Client: Which surface of the target, dehydrogenase/reductase SDR family member 11 from Araneoidea, does this minibinder cover?
The target sequence: MCKQDISEVNVMALCICSRKAVKLMREKDIDDGQIIHISSIGGHRMPTANFLGANFYCGTKFMVKALTEGLRKELKALKSRIRIASVSPGLVETQFLDSYLKNNTIKPADVYASLEALSTKDIADSVTYIMSAPPHVEIHDLLVLPVQEG
The starting binder: HPKKKKRIIVILDADFNPEFTRQLAKGLAENLGLSARVENKGVVVSDDGVEAHVVVVIDEDDNTDIILIDPRPKPKSQ

Predicted complex (target, then binder):
Amino acid sequence: MCKQDISEVNVMALCICSRKAVKLMREKDIDDGQIIHISSIGGHRMPTANFLGANFYCGTKFMVKALTEGLRKELKALKSRIRIASVSPGLVETQFLDSYLKNNTIKPADVYASLEALSTKDIADSVTYIMSAPPHVEIHDLLVLPVQEG
Amino acid sequence: HPKKKKRIIVILDADFNPEFTRQLAKGLAENLGLSARVENKGVVVSDDGVEAHVVVVIDEDDNTDIILIDPRPKPKSQ
Repeated sequence: MCKQDISEVNVMALCICSRKAVKLMREKDIDDGQIIHISSIGGHRMPTANFLGANFYCGTKFMVKALTEGLRKELKALKSRIRIASVSPGLVETQFLDSYLKNNTIKPADVYASLEALSTKDIADSVTYIMSAPPHVEIHDLLVLPVQEG
Repeated sequence: HPKKKKRIIVILDADFNPEFTRQLAKGLAENLGLSARVENKGVVVSDDGVEAHVVVVIDEDDNTDIILIDPRPKPKSQ
């Protein structure tokens, strides 16, 4: 199974989990419900370091962005107060870069040596910021990049 | 004191990376001064049989549930 098959499954899983989350919140009659997708800069633009295989991955992240907006529109049509948000990070220090660099002469250690990547803590801080918004405020997308990433 | 309303926040990593998800849960717990615990009430997230644990970060006032999906397979009893 190739990398493109994995990315397609992840998009479908995100949709399924998001729909289940909406169902849960509506069944429990939650006053303050929120769904936050952690996506990628690849749903907004190609990263400066465009590695082999990244085109399909970024395509799936553009699809995630569109599906997130579609879910939001559906909730508005239902007059729901459930909020939808995304965090779209640039390079994060994780094992994910290994998948991008397979069959490439560029190694993950070289990428991390060339710039200071975001940490998972930076992402947690972004999510915390979105969560802190009062219930009538909906932060749609938060694009967060390392300062050294173009 | 009357019991307050409940807040539910569901956080989904579009790549479903388990290490990232668990580190994110840890960071959220630290930011909010909360405990994180694994709830072993698994959720099947796809028809292909992938099981996932739900990571719940609990507000001590029990006002907020923060739910993250941990896709790491649960060991089968076989």

Consultant: It covers the target strand running from D32 to I38 and the helices on either side. The binder's first strand pairs with that strand, and its first helix lies against the target helix beginning at T120. All structures and binding effects here are computed, and none is measured.

Client: What does L28G do in the binder's first helix?

Consultant: The mutant underperforms in silico. Leucine rests on target A124 and V127, whereas glycine only grazes the surface. Lost nonpolar contact and a more flexible helix are likely causes.

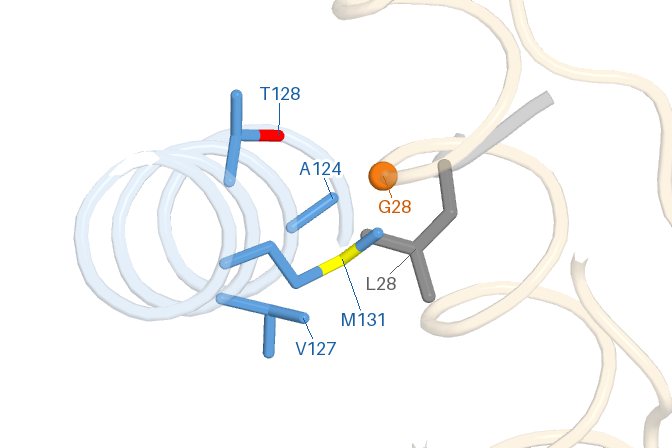
L28G beside target A124, V127, T128 and M131, with the old side chain gray, the new one orange and target residues blue. Dashes in these pictures mark polar contacts in a single prediction; the text counts only contacts that most of the models share.

Client: And I8P, in the first strand?

Consultant: Predicted binding is about the same, so the starting design remains the parent. Proline, lacking an amide hydrogen, loses the backbone bond to target D32. It keeps the one to Q34 and still touches M25 and I30, which may suffice.

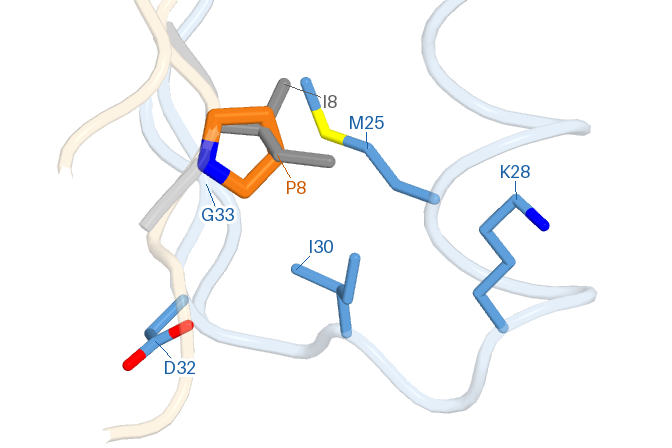
I8P near target M25, K28, I30, D32 and G33.

Client: What about I9H with E19Y?

Consultant: The pair matches the parent in silico. Histidine gives up contact with target I36, stays against M131 and hydrogen-bonds to Q34, perhaps an even trade. Binder position 19, in the helix, hardly reaches the target with either residue.

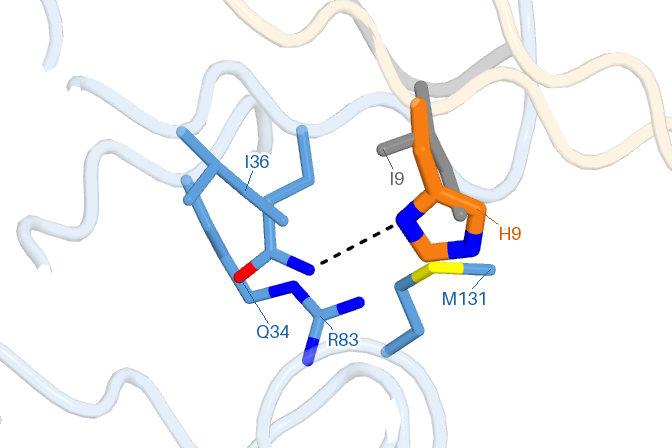
I9H with target Q34, I36, R83 and M131.

Client: How does L12I fare in the first strand?

Consultant: It is expected to be a stronger binder and becomes the parent. Both residues touch target L14, C17, S18 and H37, with backbone bonds to I36 and I38, so these contacts don't explain the gain. Isoleucine's beta-branched shape may favor the strand. Binder K5 also gains a salt bridge to target D31.

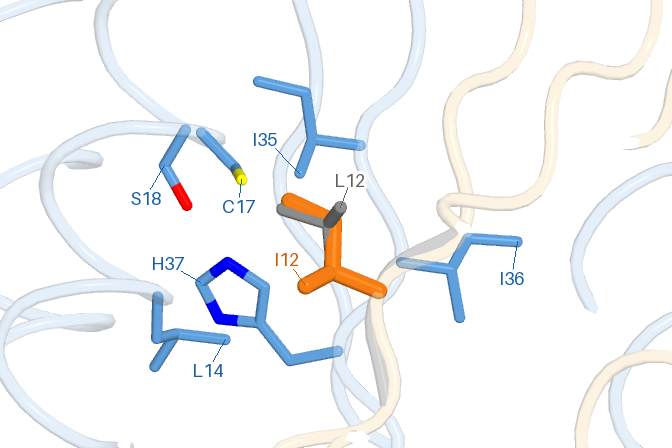
L12I among target L14, C17, S18, I35, I36 and H37.

Client: Suppose I8Y is combined with F20I.

Consultant: Predicted binding is weaker. Tyrosine keeps target I30 and adds M25. In the binder helix, the smaller residue at 20 leaves target I38, T120 and I123 and touches T94. Vacating that largely nonpolar patch seems costly, though either mutation could be responsible.

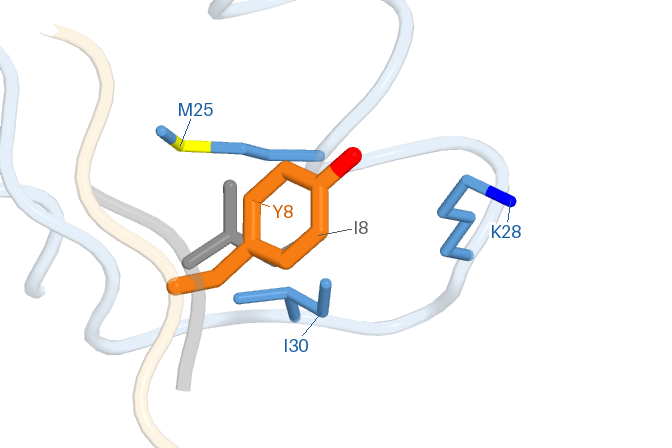
I8Y beside target M25, K28 and I30.

Client: What happens with I12Y and Q23P?

Consultant: This mutant underperforms badly in silico. Tyrosine keeps the strand pairing but trades target S18 for A13 and bonds to the backbone of V9 and L14. Proline loses glutamine's hydrogen bond to target T120. A crowded pocket, a distorted binder helix or both could account for it.

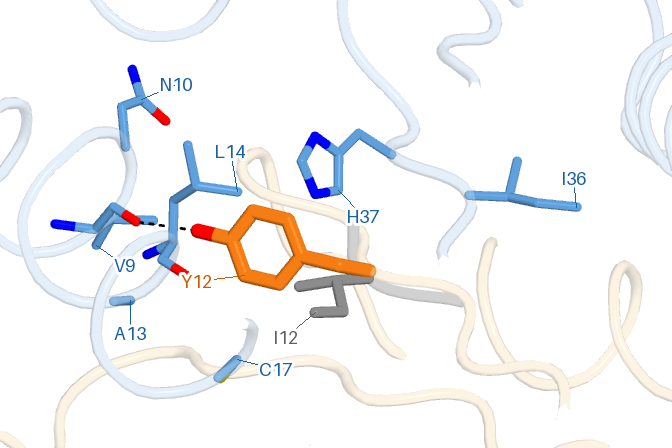
I12Y among target V9, N10, A13, L14, C17, I36 and H37.

Client: And I12E alone?

Consultant: It is expected to be a weaker binder. Glutamate still lies against target L14 and C17 and adds hydrogen bonds to S18 and H37. These probably cannot repay the cost of burying a charge where isoleucine sits.

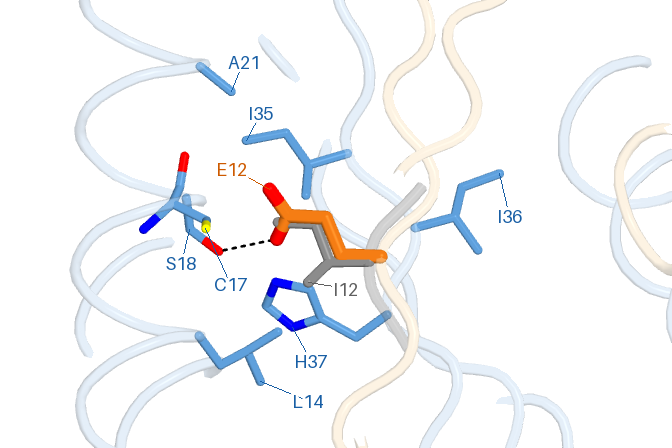
I12E among target L14, C17, S18, A21, I35, I36 and H37.

Client: How about Q23R and L28I, both in the helix?

Consultant: Predicted binding is essentially unchanged. Arginine touches target T120 without glutamine's hydrogen bond, and isoleucine covers A124 and V127 as leucine does, so the nonpolar contact survives.

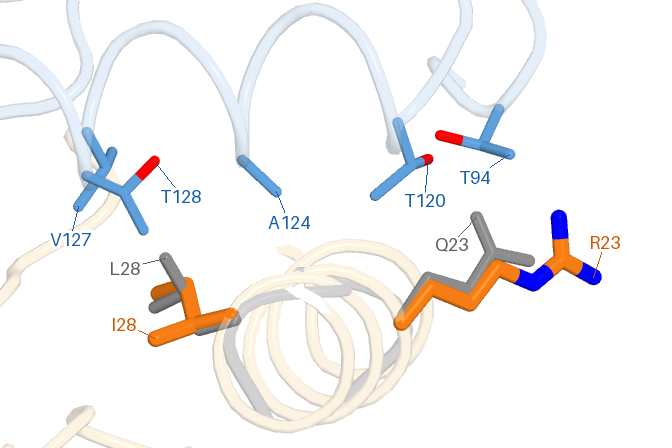
L28I and Q23R with target T94, T120, A124, V127 and T128.

Client: What does F16K do in the loop after the first strand?

Consultant: Predicted binding is far weaker. Phenylalanine lies across target N10, A13, L14 and C17, while lysine finds no lasting contact. The binder shifts, and its A14 loses the backbone pairing with target I38. A long, positive side chain may be unwelcome here.

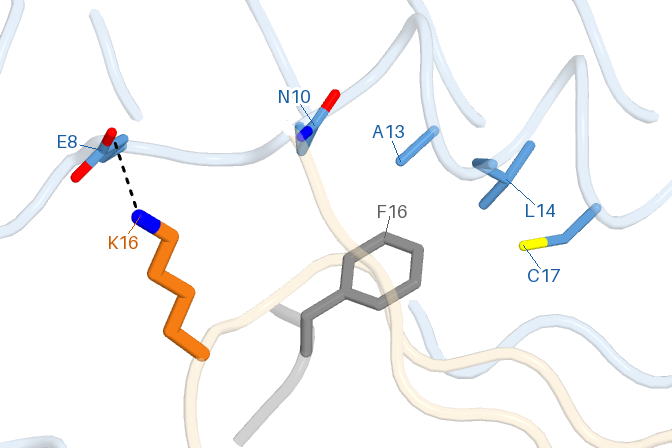
F16K near target E8, N10, A13, L14 and C17.

Client: And I11F together with I69M?

Consultant: The mutant underperforms in silico. On the first strand, position 11 exchanges target I38 for I36, V127 and M131. On the fourth, position 69 loses its faint touch on target C17. The ring may be too bulky, but the two effects can't be separated.

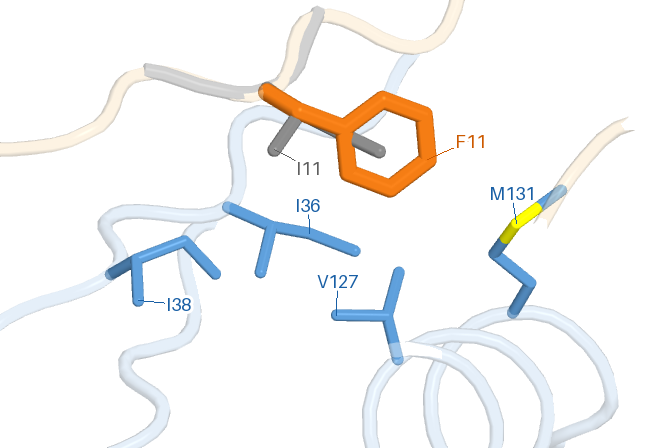
I11F with target I36, I38, V127 and M131.

Client: What if I69M comes with L28P?

Consultant: A much weaker binder is expected. Proline still meets target A124 and V127, and methionine now reaches C17 and A21, so those contacts offer no explanation. Proline plausibly disrupts the helix, where binder N31 loses its hydrogen bond to target K121, though methionine may contribute.

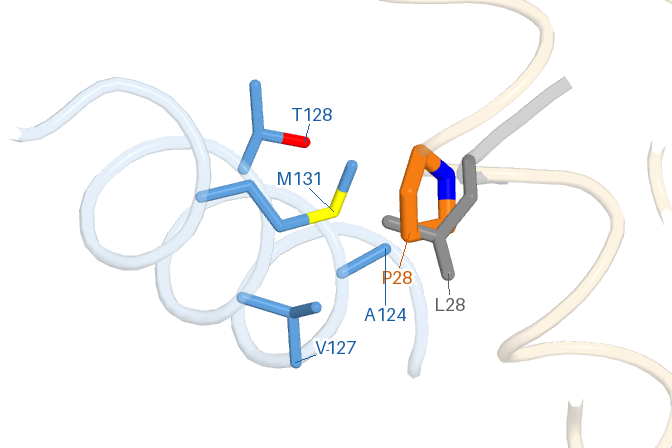
L28P beside target A124, V127, T128 and M131.

Client: What about Q23L by itself?

Consultant: It performs like the parent in silico. Leucine stays against target T120 but cannot hydrogen-bond to it, which suggests that glutamine's bond adds little.

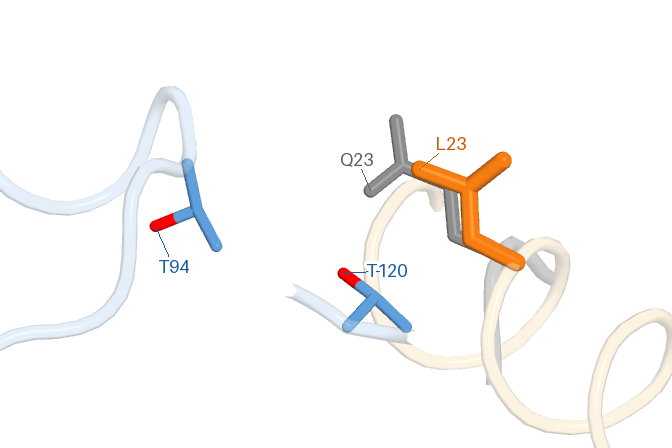
Q23L near target T94 and T120.

Client: How does I8A turn out?

Consultant: Predicted binding is weaker. Position 8 leaves target I30 for M131 as the binder shifts, and binder R7 takes over the backbone pairing with target Q34. Alanine may be too small to hold the strand in register, something proline's ring apparently manages.

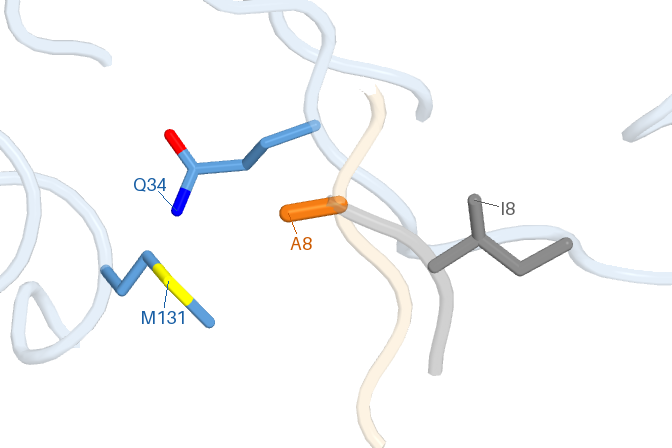
I8A with target Q34 and M131, the old binder laid onto the new pose.

Client: And the loop mutation D15E, with I69M?

Consultant: The pair is expected to be a weaker binder. Glutamate keeps the salt bridge to target K61 and reaches F96, but loses aspartate's hydrogen bond to Y57. Methionine only brushes target C17. The longer acid may fit less well, although every mutant carrying I69M underperforms in silico, so the cause is uncertain.

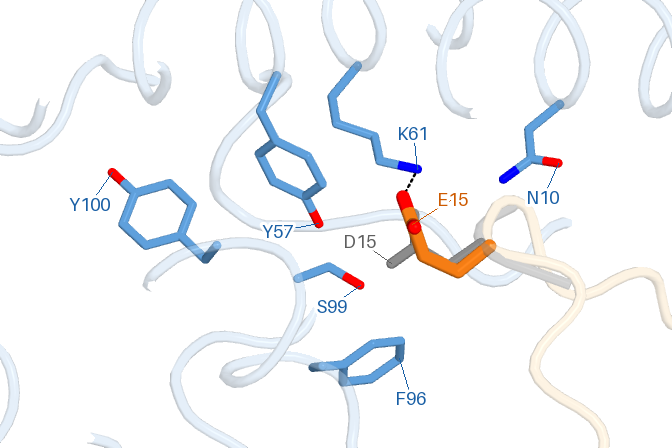
D15E among target N10, Y57, K61, F96, S99 and Y100.

Client: What comes of V10A with I11Y?

Consultant: It underperforms by a wide margin in silico. Position 10 loses target A21 and M25, along with its backbone bonds to Q34 and I36, and tyrosine scarcely reaches I38, which isoleucine rests on. Together the mutations seem to peel the middle of the strand away.

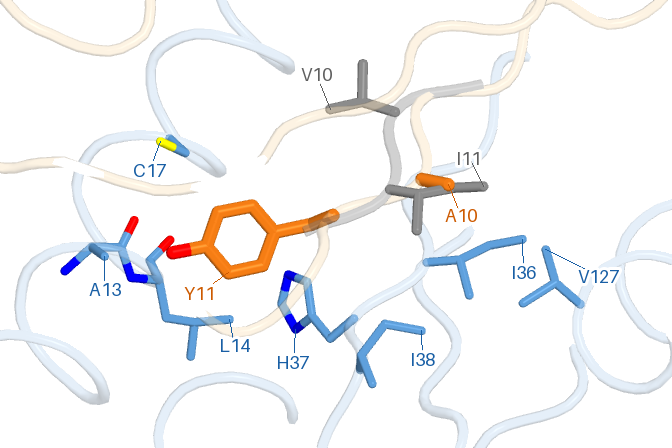
V10A and I11Y with target A13, L14, C17, I36, H37, I38 and V127.

Client: What about F16N with P73A?

Consultant: This mutant outperforms the parent in silico and replaces it. Asparagine gives up phenylalanine's contacts and merely skims target N10, while binder loop position 73 has no stable contact either way. Elsewhere, binder I8, I11 and V45 gain target M25, V127 and A13, respectively. A small neutral residue may let the loop settle where lysine does not, but neither mutation can be credited alone.

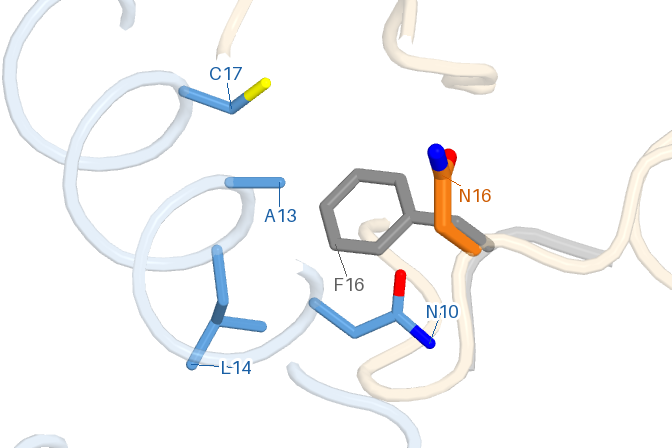
F16N near target N10, A13, L14 and C17.

Client: And K6R with I9A, both in the first strand?

Consultant: Predicted binding is much weaker. Arginine forms a salt bridge to target D32 but loses lysine's contact with I30 and backbone bonds to D31 and D32. Alanine keeps only target M131, dropping Q34 and I36. The start of the strand probably loosens, through either mutation or both.

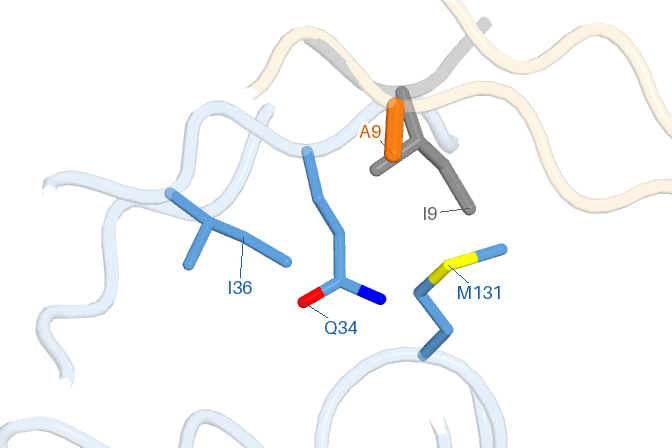
I9A with target Q34, I36 and M131.

Client: What does L28I do on its own?

Consultant: It is level with the parent in silico and is not kept. Isoleucine holds target A124 and V127 and adds T128 and M131, so either aliphatic residue appears adequate.

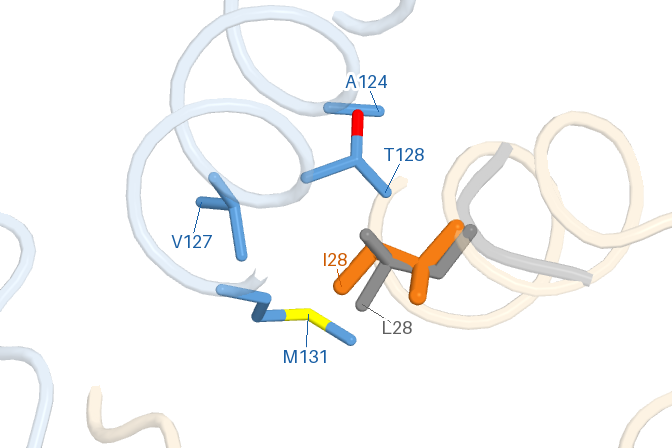
L28I beside target A124, V127, T128 and M131.

Client: Which design is best overall?

Consultant: The one carrying L12I, F16N and P73A. It is expected to be a far stronger binder than the starting design, and its interface is predicted with confidence.
Its sequence: HPKKKKRIIVIIDADNNPEFTRQLAKGLAENLGLSARVENKGVVVSDDGVEAHVVVVIDEDDNTDIILIDPRAKPKSQ

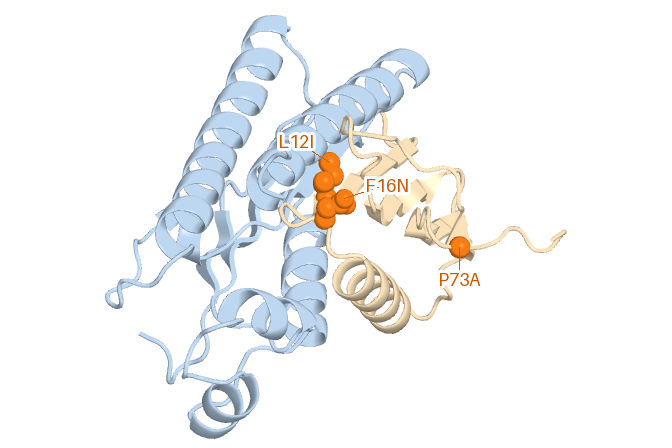
The final complex, with the target pale blue, the binder pale orange and side chains that differ from the start as orange spheres.

Client: So what does this target want from a binder?

Consultant: The predictions favor a strand paired with target D31 to I38, running from binder K6 to A14. They favor isoleucine at 12 against target L14 and C17, valine at 10 against A21 and M25, isoleucine at 11, and more bulk than alanine at 8 and perhaps 9. In the binder helix, they favor leucine or isoleucine at 28 over target A124 and V127, and probably phenylalanine at 20, while 23 accepts glutamine, leucine or arginine. In the loop, they lean toward aspartate at 15, facing target Y57 and K61, and asparagine at 16, seen only alongside P73A.

They disfavor glutamate at 12, lysine at 16 and glycine at 28. On the less certain evidence of paired mutations, they also disfavor helix prolines, aromatic rings at 11 or 12, and methionine at 69.